Q: The target is a DUF5361 domain-containing protein from Microbacterium oxydans.

Target sequence: MGALVEHEDALWASLHAVYGLRQSDHGLRVLELAGRVAHLPPGCALWRATGGPLAWTDETHMLSRVDYGVRVLAWMKTEDGQKGRNAPKPEELPTVAGEVRAEEERMNARAEAWTARQARMKAEHTVRDPV

Starting minibinder sequence: NSAEAARRRRRLILIMLFSPAFMMPFVREALQTSPDARRLYEEFADRADRMVDDPDASEDDMRDLADEFVAKIRALQ

Backbone model:
Amino acid sequence: MGALVEHEDALWASLHAVYGLRQSDHGLRVLELAGRVAHLPPGCALWRATGGPLAWTDETHMLSRVDYGVRVLAWMKTEDGQKGRNAPKPEELPTVAGEVRAEEERMNARAEAWTARQARMKAEHTVRDPV
Amino acid sequence: NSAEAARRRRRLILIMLFSPAFMMPFVREALQTSPDARRLYEEFADRADRMVDDPDASEDDMRDLADEFVAKIRALQ
Repeated sequence: MGALVEHEDALWASLHAVYGLRQSDHGLRVLELAGRVAHLPPGCALWRATGGPLAWTDETHMLSRVDYGVRVLAWMKTEDGQKGRNAPKPEELPTVAGEVRAEEERMNARAEAWTARQARMKAEHTVRDPV
Repeated sequence: NSAEAARRRRRLILIMLFSPAFMMPFVREALQTSPDARRLYEEFADRADRMVDDPDASEDDMRDLADEFVAKIRALQ
């Protein structure tokens, strides 16, 4: 199973839990569904699957900040802390946050390429293909 | 059946491409601050709805639609 399968299952689980929507519903437009996805709460199944800041609830973010502060204070009392070595780092968010950012970068690059192609639009040639 | 499965897959792809949840920050900001950007979004959403019911629409066609939308939002900036 790839990331797409996890996204689809988590998406519909989240939409069902929050709005009672089902994949079999036919009456909802893309715009309506897209908007409802954007308002899914932090910590829901979809955001846990995709990662990033919404994978954690606001409470979890606050606890992470408190945890970091405590670890820094403890570190300052050690020999490493007195010498400025091995400073603690904040806890990392769940995985896939880098994948989300990479996807955003790919979408931006494709949009720029689309703009460049508009000056001369014909049979498609990708940089990959012409080798 | 397979036609219904294909329709559901096109809907899933277009939701992911056009949800503000997955948009780049400059696109989300434009939608919040520009009536022209909101008008573009509604026009492209209508095109997306028609693609859901178009059995000839490929995933590449759907990605091209999203790329065109982002490019037009950028041009408004």

A: All structures and outcomes here are computed predictions, untested by experiment.

Q: True or false: Ser19Asn+Pro25Tyr+Asp49Val would cost the binder some of its binding.

A: True, predicted binding falls sharply. In the starting design, binder Ser19 hydrogen-bonds to the backbone of target Ala34, and Pro25 grazes target Glu104. Binder Asp49 forms a salt bridge with target Arg29 and a hydrogen bond to the Val30 backbone, neither of which a valine side chain can make. The variant has no reliable pose, so blame cannot be assigned. The starting design remains the parent, the best so far and the basis for further mutations.

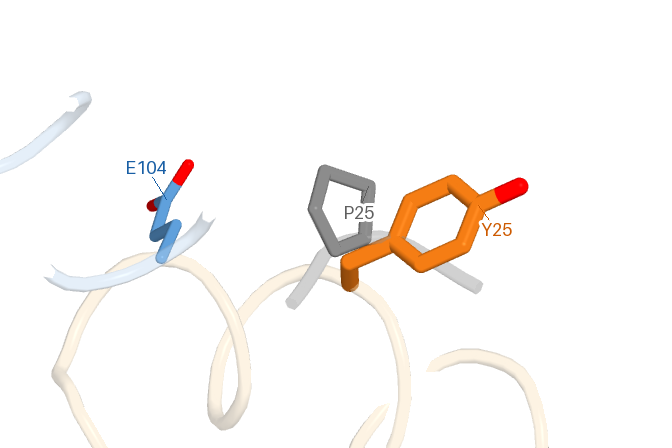
Pro25Tyr is overlaid on the parent's pose near target Glu104, with the old side chain gray, the new one orange and target residues blue. Each close-up shows one of several predicted models, with close polar atoms joined by dashes; the description keeps to bonds found in a majority of the models.

Q: I'm tempted to drop Asp64Phe. Would that mean missing a better binder?

A: No, it is predicted to bind about the same. Binder Asp64, in helix 4, only brushes target Trp114 and Arg117, and the phenylalanine finds no lasting partner. The parent stays.

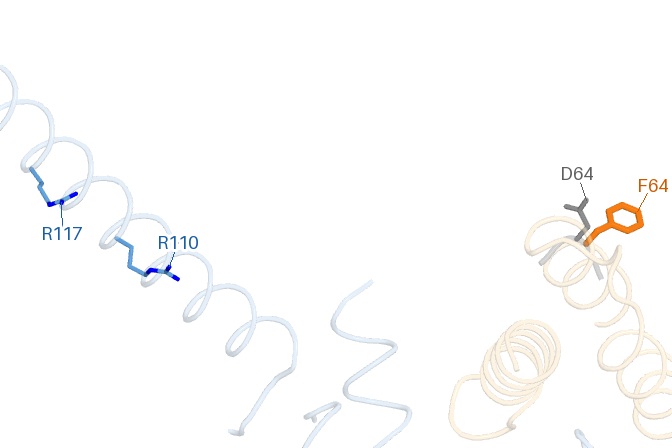
Asp64Phe is shown with target Arg110 and Arg117.

Q: If Asp60Glu were adopted, would it be worth keeping for binding?

A: Not especially; predicted binding barely changes, so it is set aside. Neither acid holds a steady target contact from this helix 4 position. Binder Asp67 loses its salt bridge with target Arg110, apparently at little cost.

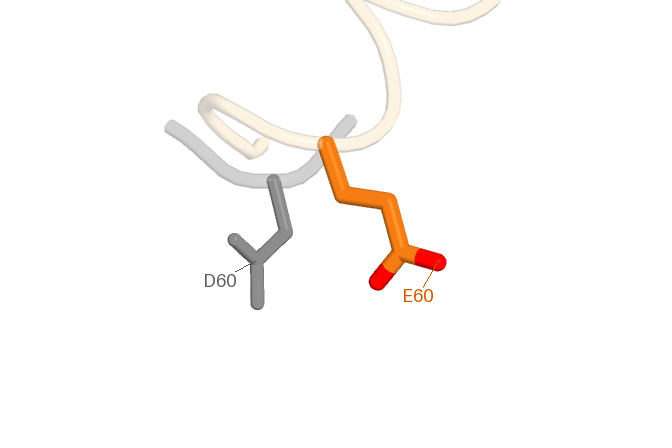
Asp60Glu is shown with no target residue close enough to draw.

Q: True or false: Arg7Val+Ala21Gly+Glu68Ala would weaken binding.

A: True, the predicted loss is large. In the parent, binder Arg7 skims target His26, loop residue Ala21 rests against target Ala38 and Trp47, and Glu68 lies against target Trp114. All three side chains shrink, and glycine may also loosen the loop, but no dependable pose emerges to show which matters.

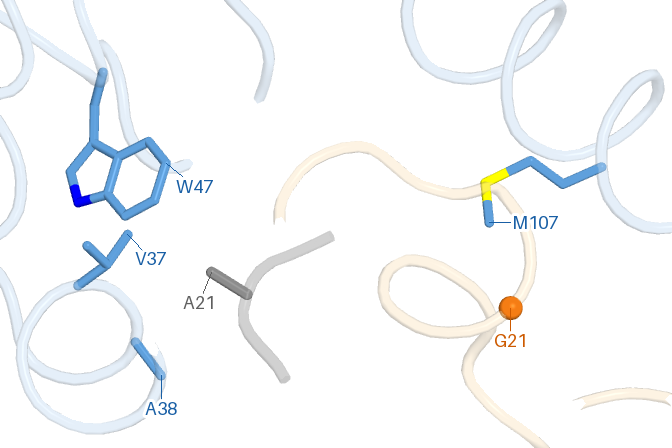
Ala21Gly is overlaid on the parent's pose beside target Val37, Ala38, Trp47 and Met107.

Q: Would I miss a better binder by skipping Arg11Tyr?

A: No, modelled binding is about level. Binder Arg11, in helix 1, touches target Trp12 and Leu33 and hydrogen-bonds to the backbone of Gln23 and Asp25. Tyrosine instead meets target His26, Val30 and Leu33 and bonds to the Leu28 backbone. It looks like an even trade, and the parent stands.

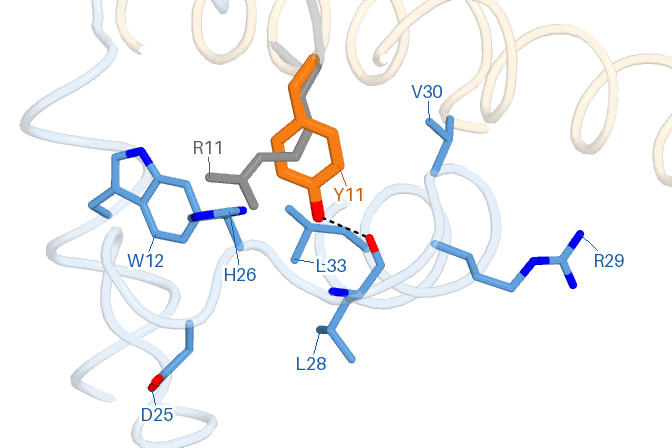
Arg11Tyr is shown with target Trp12, Asp25, His26, Leu28, Arg29, Val30 and Leu33.

Q: Would Asp67Ala be worth keeping?

A: Yes, predicted binding improves, and this becomes the parent. Binder Asp67, in helix 4, lay against target Arg110 and Trp114 and paired with the arginine's charge. Alanine fits against target Arg110 and Ala111, while binder Asp60 takes over the salt bridge, Arg63 pairs with target Glu103, and Ala66 meets target Met107. A small nonpolar side chain probably lets the helices sit together better without burying a charge.

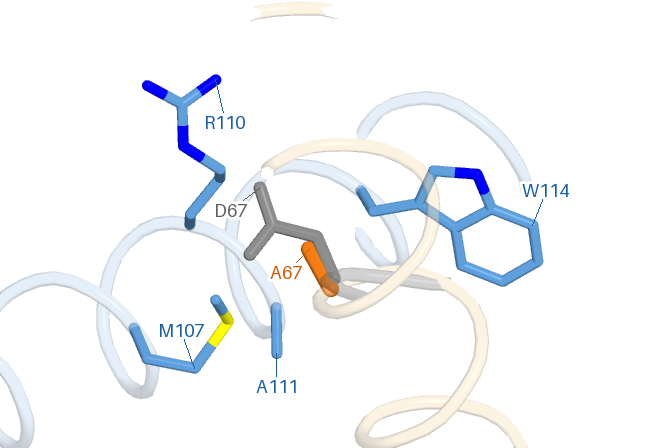
Asp67Ala is shown with target Met107, Arg110, Ala111 and Trp114.

Q: True or false: Met23Lys+Phe26Ser+Asp60Glu would cost some binding.

A: False; it is predicted to gain binding and becomes the new parent. Binder Met23, in the loop, hardly reached target Glu104, whereas lysine forms a salt bridge with it and leans on target Ala38. Binder position 26 has no stable target contact either way, and Glu60 keeps the bridge to target Arg110. The pose also moves, bringing binder Arg10 to target Glu8 and Leu14 to target Val5. The lysine's charge pair is a plausible contributor, though this design cannot separate the mutations.

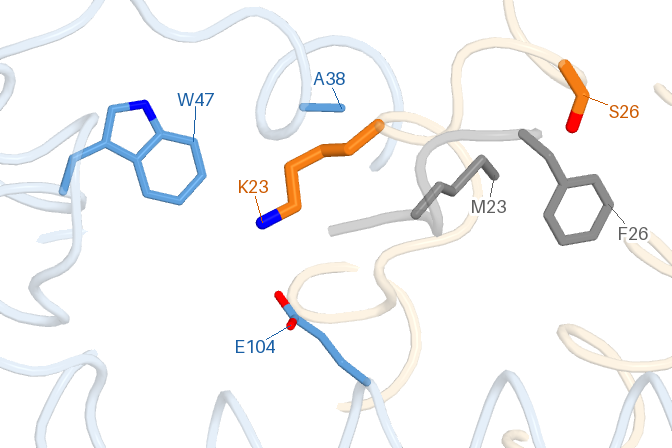
Met23Lys and Phe26Ser are shown with target Ala38, Trp47 and Glu104.

Q: I'm inclined to drop Ala48Tyr. Would I lose a better binder?

A: No, drop it; predicted binding declines steeply. Binder Ala48, in helix 3, is at the edge of contact with target Val30 and Leu31. Tyrosine presses on both, but binder Met16 loses target Leu31, Phe18 loses Leu11, and Phe22 loses Gly35. The ring may be too bulky, displacing its neighbors.

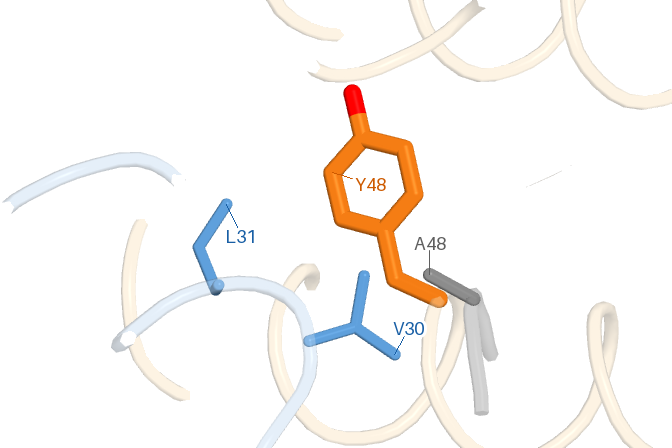
Ala48Tyr is shown with target Val30 and Leu31.

Q: If Leu14Phe+Arg28Tyr+Ala71Asn were adopted, would it be worth keeping?

A: No, predicted binding declines. The pose changes, and binder position 14 leaves target Val5 and Glu8 for Val30 and Leu31. Binder Tyr28 still touches target His39 but lacks arginine's hydrogen bond to the Ala38 backbone. Binder Asn71 stays against target Ala111 and Trp114, adding hydrogen bonds to the Ala111 backbone and Thr115. These apparently do not make up for the other changes.

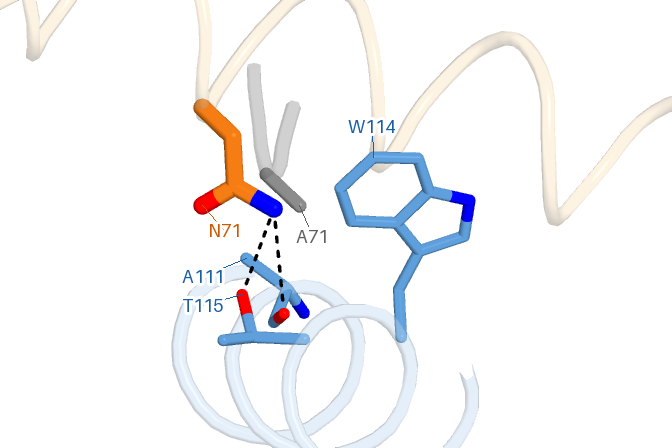
Ala71Asn is shown with target Ala111, Trp114 and Thr115.

Q: True or false: Leu14Asn+Met24Lys+Asp64Gly would reduce binding.

A: True, and by a wide margin in the prediction. Binder Leu14's packing against target Val5 and Glu8 gives way to a glancing touch on Leu4 as the pose moves. Binder position 24 has no steady partner before or after. Gly64 gives up the salt bridge that Asp64 makes with target Arg110 in this parent, and may destabilize helix 4. No single culprit is isolated.

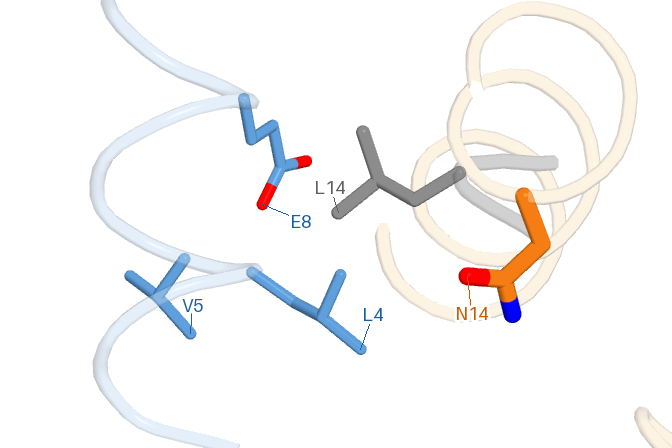
Leu14Asn is shown with target Leu4, Val5 and Glu8.

Q: Would leaving out Arg63Val mean missing an improvement?

A: No, it is expected to bind about the same, so the parent stays. Binder Arg63 pairs with target Glu103 and lies along Arg106 and Arg110; valine keeps none of this, and the pose shifts. Removing the repulsion from target Arg106 may offset the lost salt bridge.

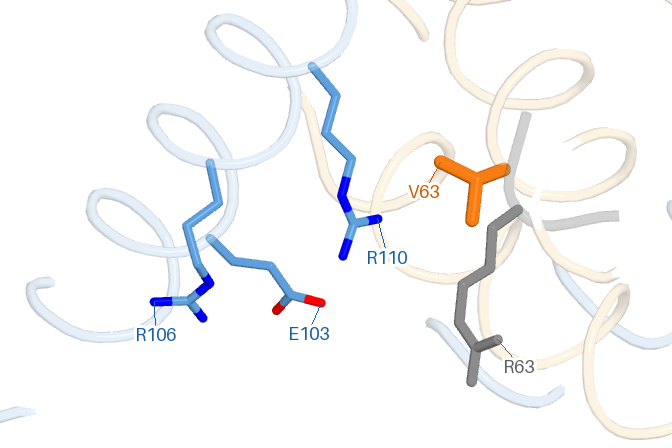
Arg63Val is shown with target Glu103, Arg106 and Arg110.

Q: Is Glu59Lys worth adopting?

A: Not especially; computed binding hardly moves. Neither side chain at this helix 4 position engages the target steadily, which may explain why reversing the charge is tolerated. The pose does shift, with binder Arg8 replacing Arg10 as the partner of target Glu8.

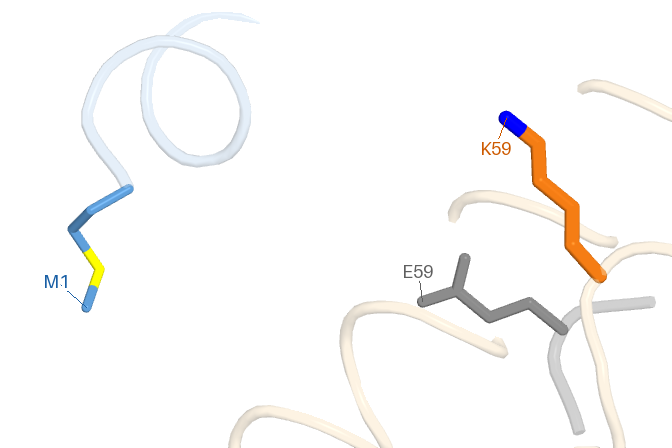
Glu59Lys is shown with target Met1.

Q: True or false: Phe22Trp would cost some binding.

A: True, the prediction is for weaker binding. Binder Phe22, in the loop, nestles against target Leu31, Ala34 and Gly35. Tryptophan loses Gly35, and neighboring binder Lys23 loses its salt bridge with target Glu104. The larger ring probably fits this surface less well and disturbs the loop.

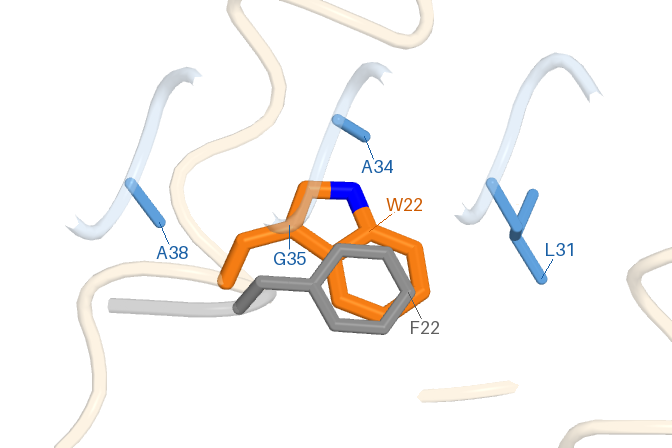
Phe22Trp is shown with target Leu31, Ala34, Gly35 and Ala38.

Q: I'm tempted to discard Ala66Ile. Would I miss a better binder?

A: No, discard it; predicted binding is far weaker. Binder Ala66, in helix 4, just reaches target Met107 in this parent. Isoleucine makes fuller contact, yet binder Leu17 loses target Leu11, and Phe22 loses Ala34 and Gly35. The branched side chain may wedge the partners apart.

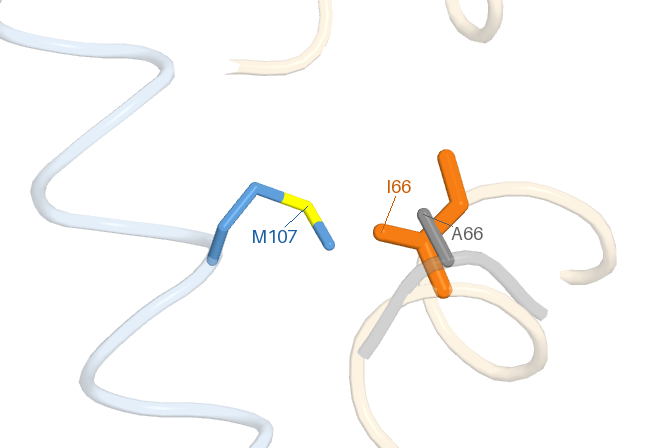
Ala66Ile is shown with target Met107.

Q: If Phe18Val were adopted, would it earn its place?

A: Not especially; predicted binding is little changed, and the parent is kept. Binder Phe18, in helix 1, sits among target Leu4, His7, Leu11, Leu46 and Val100. Valine instead touches target Leu31 and Ala34 in a shifted pose. That rearrangement may compensate, but the contacts do not really explain why losing the ring costs so little.

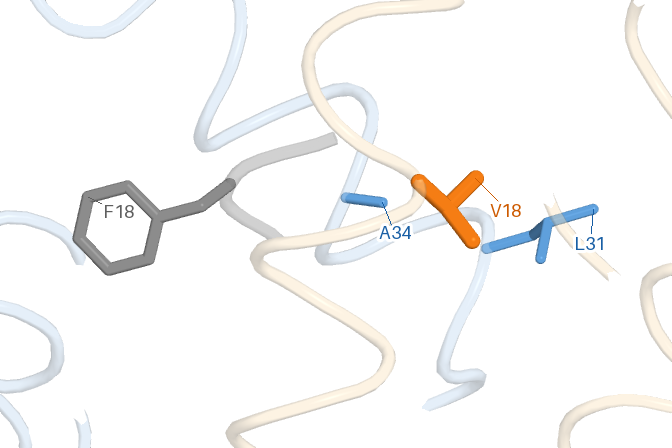
Phe18Val is shown with target Leu31 and Ala34, the parent overlaid on the new pose.

Q: True or false: the reversion Lys23Met would weaken binding.

A: True, predicted binding drops heavily. Methionine touches target Trp47 but gives up lysine's contact with Ala38 and salt bridge with Glu104. Binder Ser26 and Glu60 are still present, so this isolates Lys23 as important in this parent, most likely through its charge.

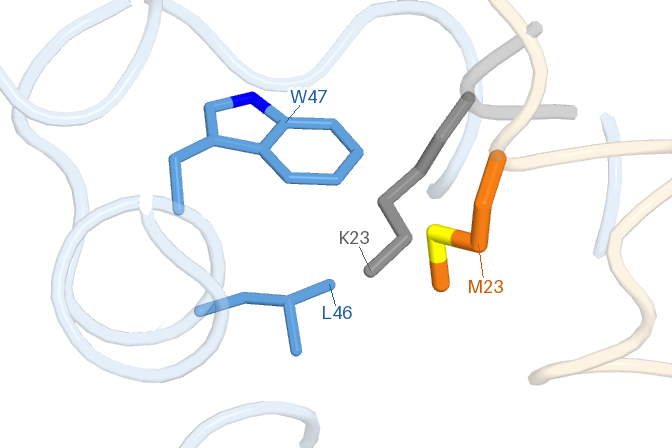
Lys23Met is shown with target Leu46 and Trp47, the parent overlaid on the new pose.

Q: Would dropping Glu42Ala+Val52Ile+Arg63Gln mean missing a better binder?

A: No, modelled binding is much the same, so the parent stays. In helix 3, binder Ala42 gives up the salt bridge to target Arg29, while Ile52 touches target Val30 as valine did. Binder Gln63 loses arginine's contacts, including the bridge to target Glu103, and the pose shifts. Those charge pairs seem dispensable in this combination.

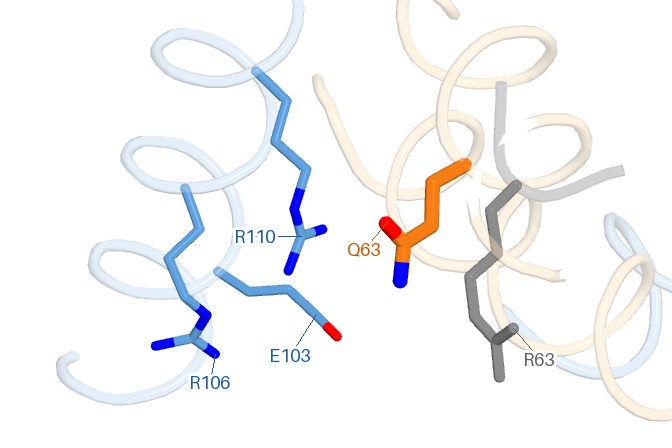
Arg63Gln is shown with target Glu103, Arg106 and Arg110.

Q: Would Ile13Val+Ile15Asn+Glu42Val be worth keeping?

A: No, binding is predicted to decline. Binder position 13 loses its faint touch on target Val30, and position 42 its bridge to target Arg29. In an altered pose, binder position 15 moves from brushing target Leu4 and Glu103 to touching Leu33 and Ala34, hydrogen-bonding to the latter's backbone. Helix 1 becomes less hydrophobic, which may hurt, but the contacts do not settle the cause.

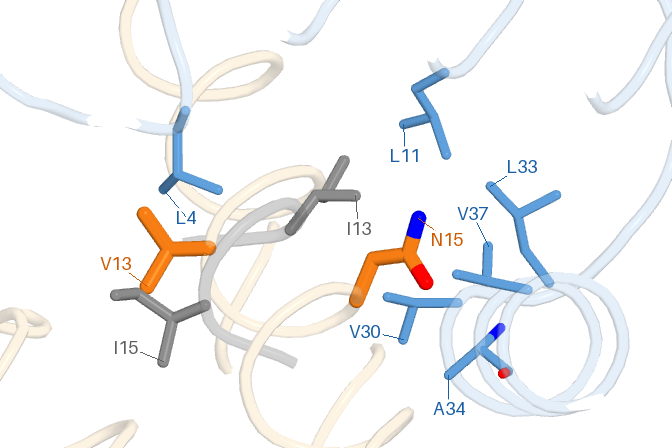
Ile15Asn and Ile13Val are shown with target Leu4, Leu11, Val30, Leu33, Ala34 and Val37, the parent overlaid on the new pose.

Q: Which design is best overall?

A: The one carrying Met23Lys+Phe26Ser+Asp60Glu+Asp67Ala. It is predicted to bind far better than the start, with a confidently modelled interface.

Its sequence: NSAEAARRRRRLILIMLFSPAFKMPSVREALQTSPDARRLYEEFADRADRMVDDPDASEEDMRDLAAEFVAKIRALQ

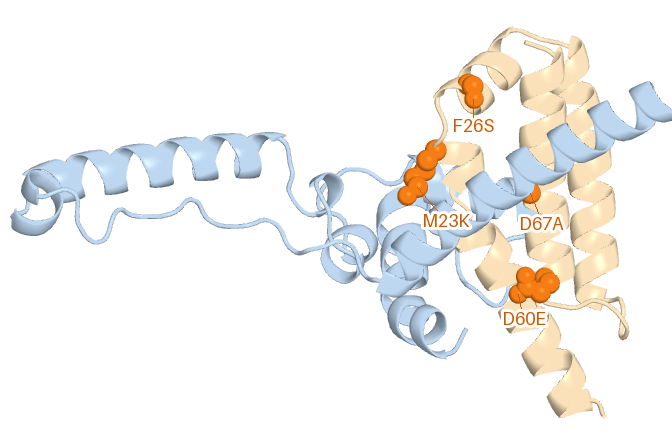
The final complex is shown with the target pale blue, the binder pale orange and side chains that differ from the start as orange spheres.

Q: What does this target want from a binder?

A: The predictions favor nonpolar packing bordered by selected charges. Binder Leu14, Met16, Leu17 and Phe18 cover a largely hydrophobic target surface that includes Leu4, Val5, Leu11, Val30, Leu31 and Leu33, although valine is tolerated at 18. In the binder's loop, they favor phenylalanine over tryptophan at 22, against target Leu31, Ala34 and Gly35, and lysine at 23, facing target Glu104.

Along helix 4, they favor alanine at binder 67, with Val70 and Ala71 beside it against the target's Met107, Ala111 and Trp114 patch. Binder acids at 60 and 64 pair with target Arg110, and Asp49 meets target Arg29 and the Val30 backbone, though their individual worth is less certain. Binder positions 59 and 63 appear forgiving.

The predictions argue against aspartate at binder 67, methionine in place of Lys23, and bulky replacements for Ala48 or Ala66, where more local contact comes with lost packing elsewhere.